# Substitutions in a minibinder against a PIN family protein

The target is a putative toxin-antitoxin system toxin component of the PIN family, from Armatimonadota.

Target sequence: MRTVVDTNVWVSAALNPDGYPARLLEAFRQRRFLTVVSRPLMDELITVLQRPRLAQRFRIPPSAVLELAELVSERSLWVEITGDLRLCRDARDDMVLETALKGQAQYLVSRDDDLKRDIELIEHLQSRGVQIVSVQQFLNLLEDRI

Starting binder sequence: FLSRAEKTAAFLELTVPFFTRIVGKLKEELEDAENADDGDEERIQELKEAIAEYTSLFIYYTRRYQAQLAAMQ

All structures and binding effects described here are predicted by computation, and none is measured in the laboratory.

1. Phe18Tyr in the binder's first helix gives no predicted change in binding against the baseline, the best design so far and here the starting one. Phe18 rests against target Ile46, Thr47 and Gln50. Tyrosine loses the Gln50 contact but forms hydrogen bonds to target Asp43 and Thr47, which may only repay the cost of taking its hydroxyl out of water. Phenylalanine stays.

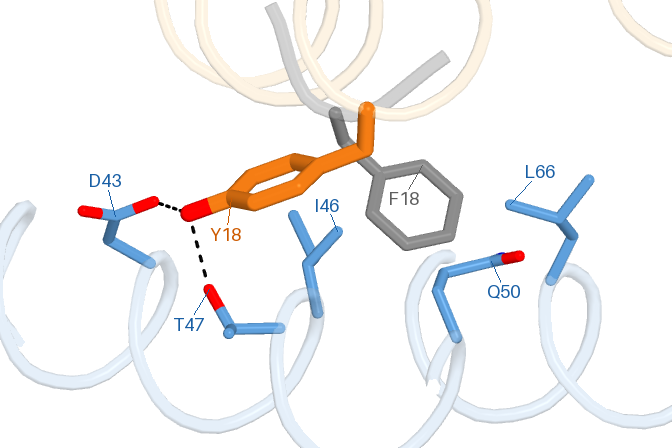
Phe18Tyr, with the old side chain in gray, the new one in orange, and target residues including Asp43, Ile46, Thr47 and Gln50 in blue. Here and below, any dashes link polar atoms that lie close in one sampled model; the discussion ignores those that don't recur across predictions.

2. The Leu14Asp variant is predicted to be strongly destabilizing for binding. Leu14, on the first helix, nestles among target Arg39, Met42, Asp43, Ile46 and Trp78. With aspartate, no reliable bound arrangement emerges, probably because a charge is poorly tolerated in a largely nonpolar site that already borders an acid. Leucine is retained.

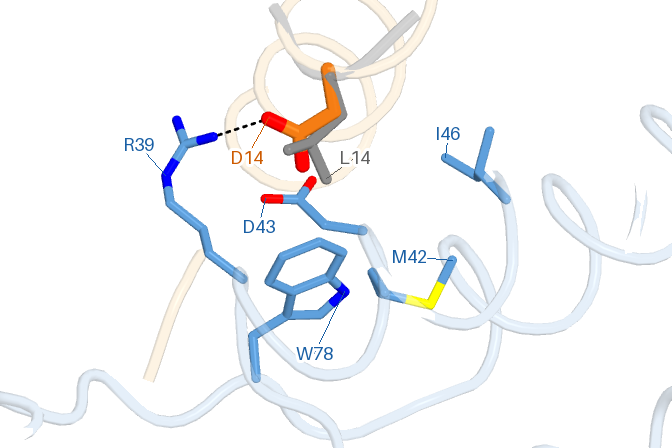
Leu14Asp among target Arg39, Met42, Asp43, Ile46 and Trp78.

3. Glu53Ile, in the second helix, appears neutral for modelled binding. Both side chains lie against target Pro62, so this contact seems to need neither a charge nor a more hydrophobic surface. The baseline stands.

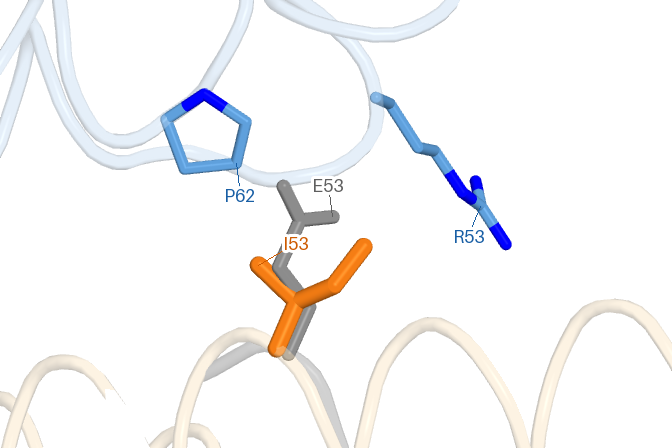
Glu53Ile near target Arg53 and Pro62.

4. Compared with the baseline, the binder carrying Phe18Thr shows about the same predicted affinity. The smaller threonine keeps the contact with target Gln50 but no longer reaches Ile46 or Thr47. Binder Ile22 meanwhile meets target Pro52, perhaps making up the difference. The substitution is not adopted.

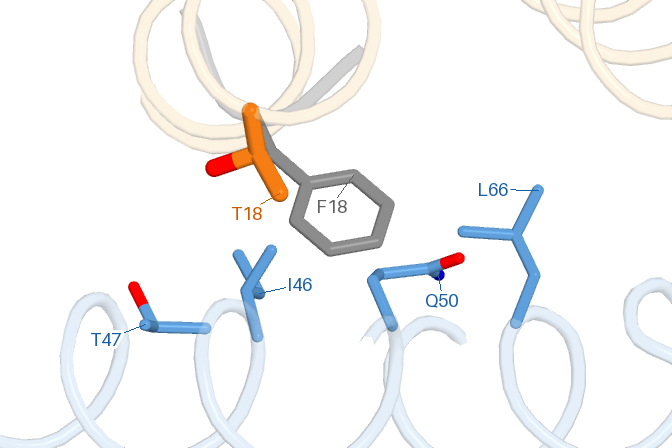
Phe18Thr beside target Ile46, Thr47 and Gln50.

5. For Glu46Ala in the second helix, the computed change in binding is negligible. Neither side chain holds a lasting contact with the target, which is consistent with a position outside the interface. Glutamate remains.

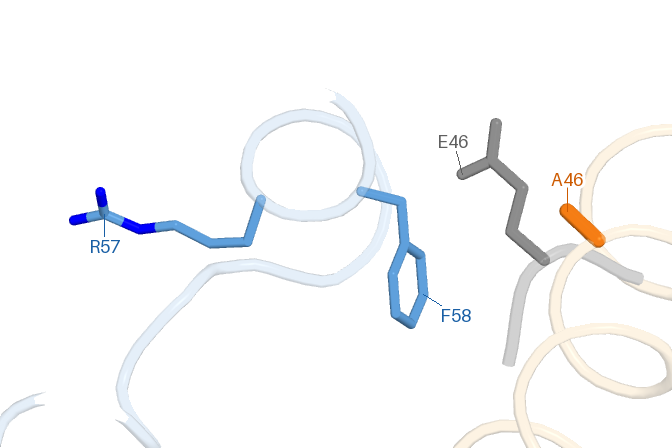
Glu46Ala, with target Arg57 and Phe58.

6. Thr15Val is predicted to stabilize binding. Thr15, on the first helix, has no persistent partner on the target, whereas valine just grazes target Ile46. The two residues have nearly the same shape, and exchanging a hydroxyl for a methyl plausibly suits the nonpolar surroundings, although so light a contact hardly explains the gain alone. This variant becomes the baseline.

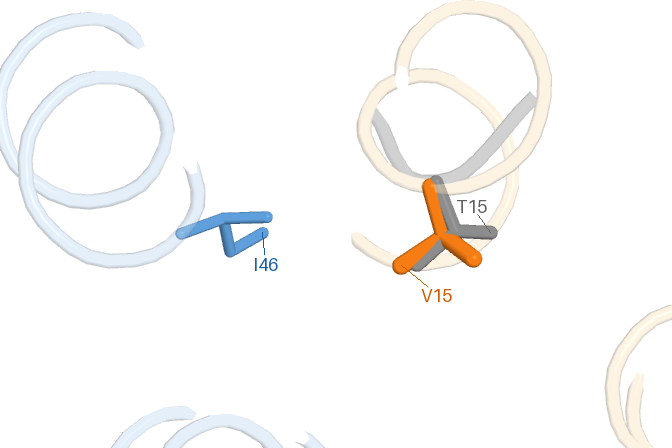
Thr15Val next to target Ile46.

7. Ile22Lys seems to leave modelled binding where it is. Either residue at this first-helix position only brushes target Gln50, and at such a peripheral site a lysine can probably keep its charge in water. The baseline keeps isoleucine.

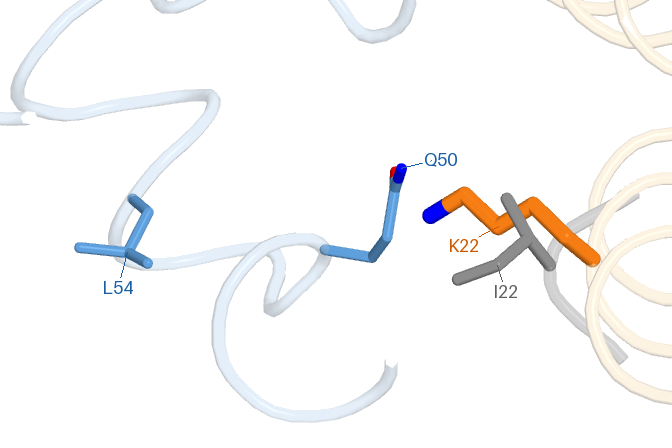
Ile22Lys near target Gln50 and Leu54.

8. Relative to the baseline, Lys7Glu brings a large loss of predicted affinity. Lys7, early in the first helix, lies against target Trp78 and donates hydrogen bonds to the backbone of target Glu74 and Ser76. Glutamate still touches Trp78 but cannot donate to carbonyl oxygens, and its charge probably repels them. Binder Phe1 also loses contact with target Arg2. Lysine is kept.

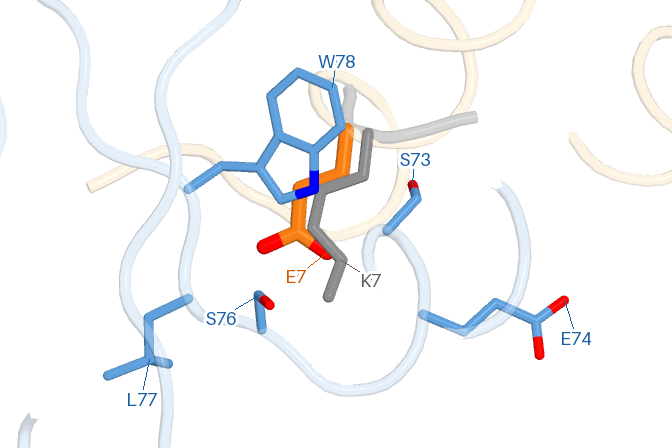
Lys7Glu beside target Glu74, Ser76 and Trp78.

9. With Phe19Trp, computed binding decreases. Both rings pack from the first helix onto target Leu66, and binder Ile22 even settles more closely against target Gln50. The contacts therefore do not account for the loss, though the larger indole may be harder to accommodate. The variant is set aside.

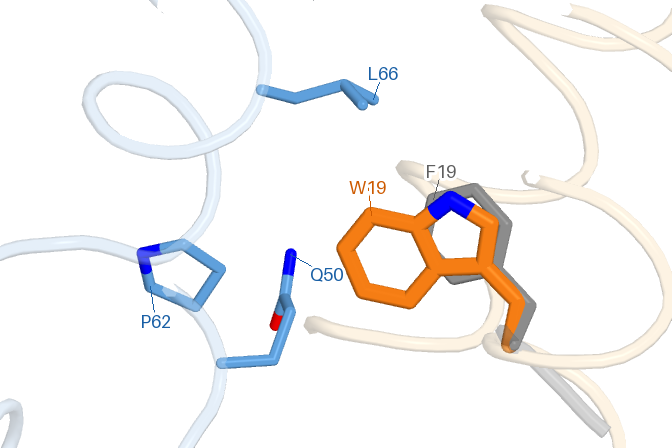
Phe19Trp near target Gln50, Pro62 and Leu66.

10. The Arg64Tyr variant is predicted to destabilize binding. Arg64, on the second helix, forms a salt bridge with target Glu70, which the uncharged tyrosine scarcely reaches. Binder Glu53 also parts from target Pro62. The missing charge pair is the likeliest cause, and arginine stays.

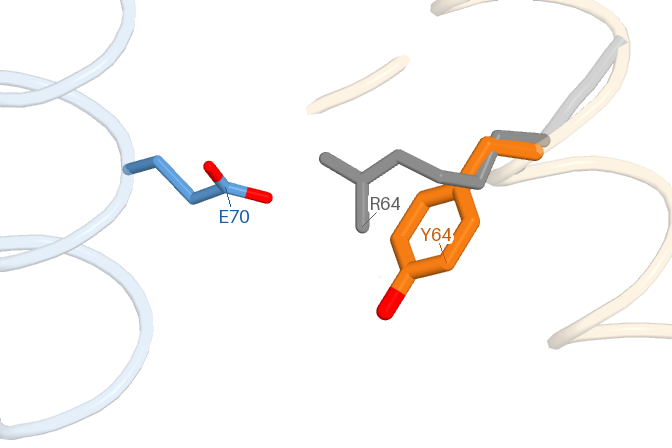
Arg64Tyr opposite target Glu70.

11. Glu13Asp looks neutral for predicted binding. The shorter acid preserves the salt bridge from the first helix to target Arg39, whose long, flexible side chain can presumably adjust to either partner. The baseline is unchanged.

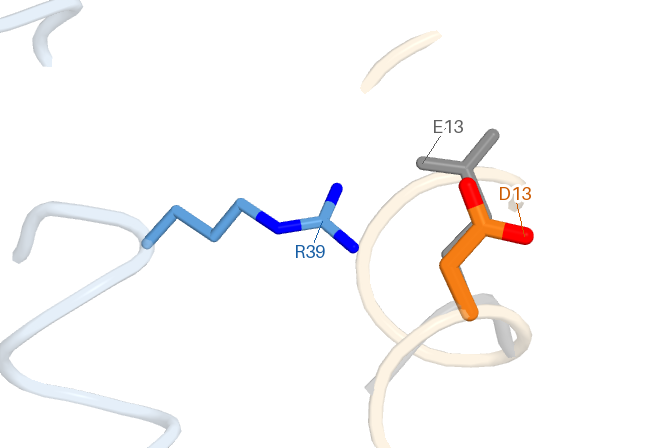
Glu13Asp opposite target Arg39.

12. Against the baseline, the binder carrying Pro17Asn gains predicted affinity. Neither residue makes steady contact with the target, so the effect is probably indirect: proline lacks the amide hydrogen that helical hydrogen bonding requires, and replacing it may let the first helix settle differently. Binder Val15 now packs against target Leu66, while binder Leu57 leaves target Ser63 and binder Tyr65 loses its hydrogen bond and packing with target Glu70. The substitution joins Thr15Val in the baseline.

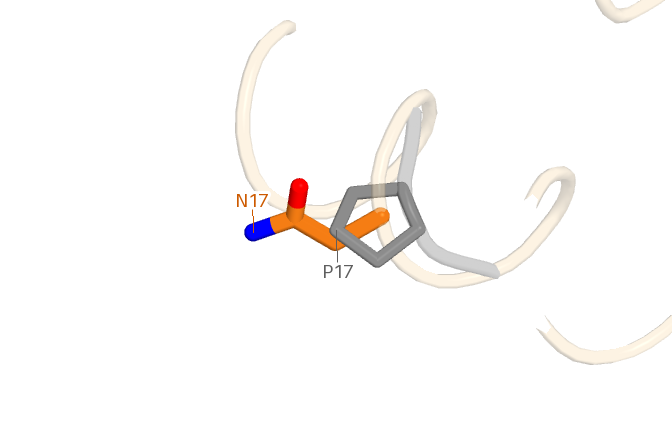
Pro17Asn, with no target residue near enough to be drawn.

13. For Glu49Asp, the computed change in binding is essentially nil. Neither acid at this second-helix position engages the target in any sustained way, so shortening the side chain has little to disturb. It is not carried forward.

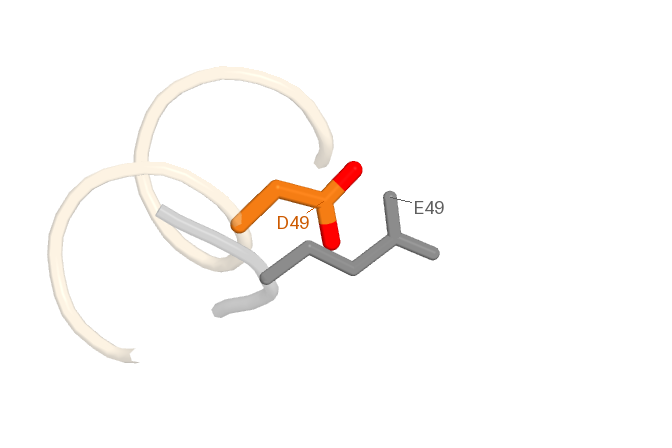
Glu49Asp, with no target residue within drawing range.

14. Arg64Tyr, now made in the baseline containing Asn17, is predicted to be destabilizing for binding. The salt bridge to target Glu70 again gives way to a glancing contact, and binder Val15 loses target Leu66. Binder Tyr65 recovers its hydrogen bond and packing with Glu70, but these neutral contacts apparently cannot replace the charge pair. Arginine is retained.

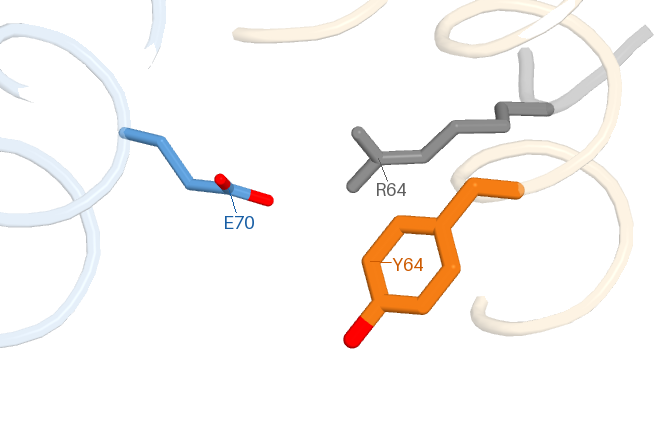
Arg64Tyr and target Glu70.

15. Phe19Leu appears to help modelled binding. Leucine keeps the packing against target Leu66, while on the second helix Tyr54 regains a hydrogen bond to target Gln50 and Leu57 returns to target Ser63. Together with the loss predicted for tryptophan, this suggests that a compact hydrophobic residue lets both helices seat better. The variant becomes the baseline.

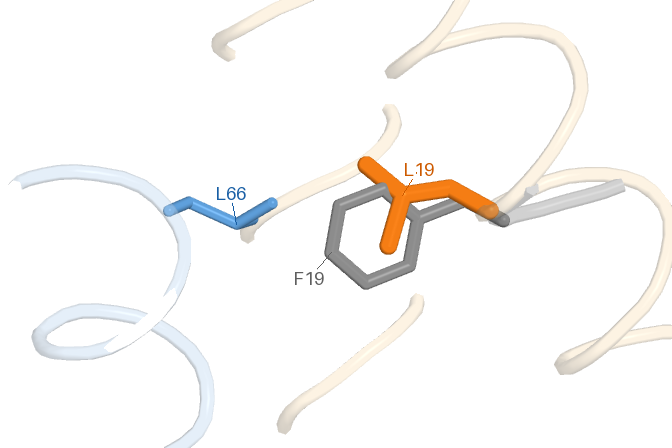
Phe19Leu against target Leu66.

16. Compared with the baseline, Phe1Tyr shows no appreciable change in predicted affinity. Phe1, in the N-terminal loop, lies against target Arg2, Leu77, Val79 and Gly103. Tyrosine keeps Leu77 and Val79 and hydrogen bonds to Arg2 but loses Gly103, seemingly an even exchange. Phenylalanine remains.

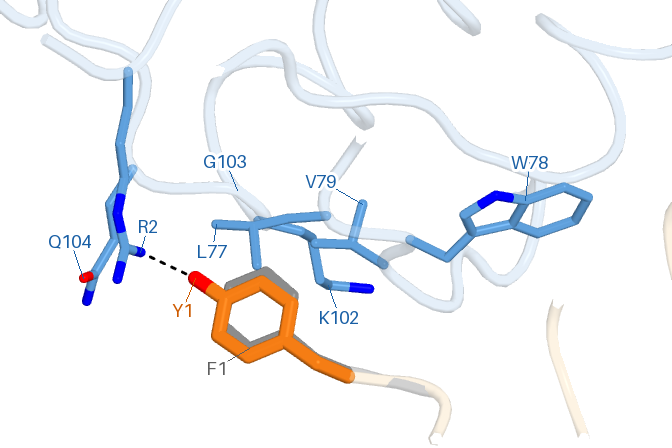
Phe1Tyr among target Arg2, Leu77, Val79 and Gly103.

17. With Tyr61Leu, computed binding falls sharply. Tyr61 packs from the second helix onto target Leu66, which the shorter leucine only skims. Binder Val15 also loses Leu66, and the contacts gained, binder Leu57 with Leu66 and binder Tyr65 with target Glu70, do not compensate. The ring probably fills a space that leucine cannot, and tyrosine stays.

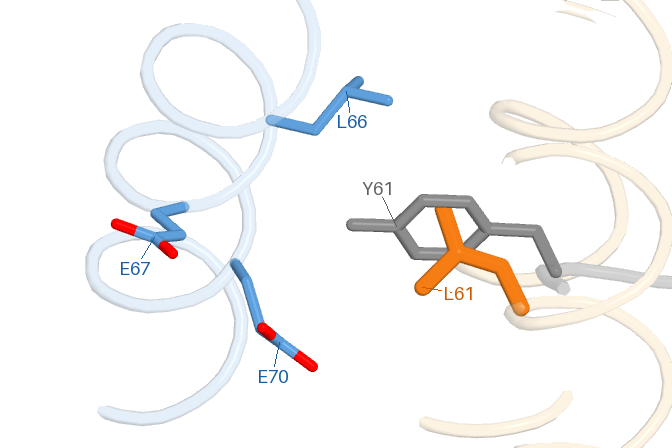
Tyr61Leu near target Leu66, Glu67 and Glu70.

18. The Tyr61Phe variant is predicted to be neutral for binding. Phenylalanine maintains the packing on target Leu66, although binder Leu57 slips away from target Ser63. Set beside the leucine variant, this suggests that the aromatic ring matters and the hydroxyl is dispensable. The baseline stands.

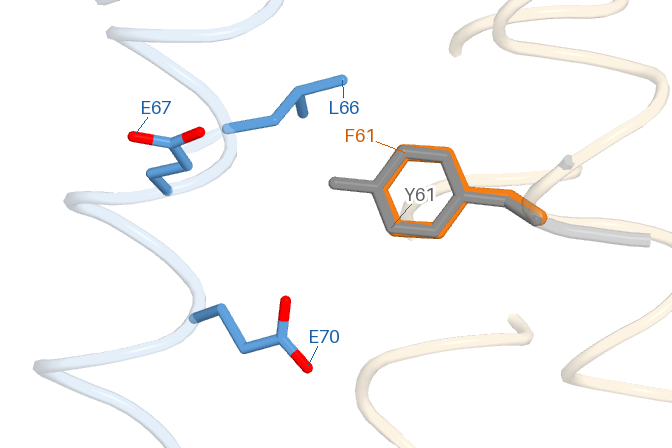
Tyr61Phe near target Leu66, Glu67 and Glu70.

The best design carries Thr15Val+Pro17Asn+Phe19Leu and is predicted to bind far better than the starting one, with a confidently modelled interface.

Final binder sequence: FLSRAEKTAAFLELVVNFLTRIVGKLKEELEDAENADDGDEERIQELKEAIAEYTSLFIYYTRRYQAQLAAMQ

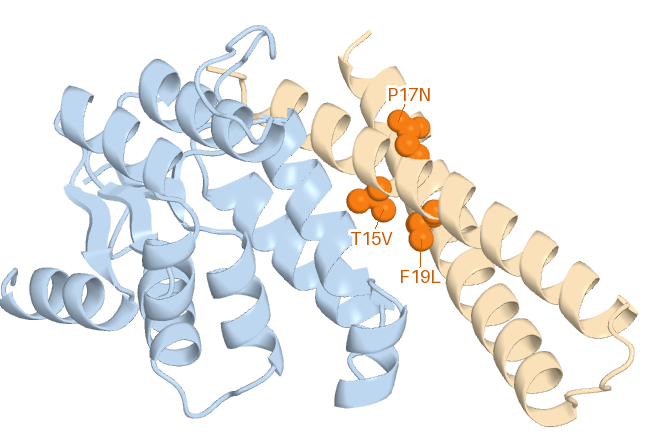
The final complex, with the target in pale blue, the binder in pale orange, and the side chains that differ from the start as orange spheres.

The predictions favor a binder that covers the target's nonpolar surface from Trp78 through Met42 and Ile46 to Leu66. Leucine at binder position 14 appears central. Around target Leu66, they favor valine at binder position 15, leucine at 19 and an aromatic ring, tyrosine or phenylalanine, at 61. Binder Leu2 and Ala10 against target Trp78, and binder Phe11 against target Met42 and Ile46, also carry the modelled interface, but are never varied.

Among polar contacts, the predictions favor lysine at binder position 7 for the backbone of target Glu74 and Ser76, and arginine at 64 for target Glu70. Either acid at 13 pairs with target Arg39. The final model also has a salt bridge from binder Arg21 to target Asp43, whose contribution is untested. Binder positions 1, 18, 22, 46, 49 and 53 tolerate the substitutions tried, and added hydrogen bonds at 1 and 18 bring no predicted gain.

The predictions argue against an acid at binder position 7 or 14, tryptophan at 19, leucine at 61 and tyrosine at 64. They also favor asparagine over the proline within the first helix, even though position 17 has no steady contact with the target.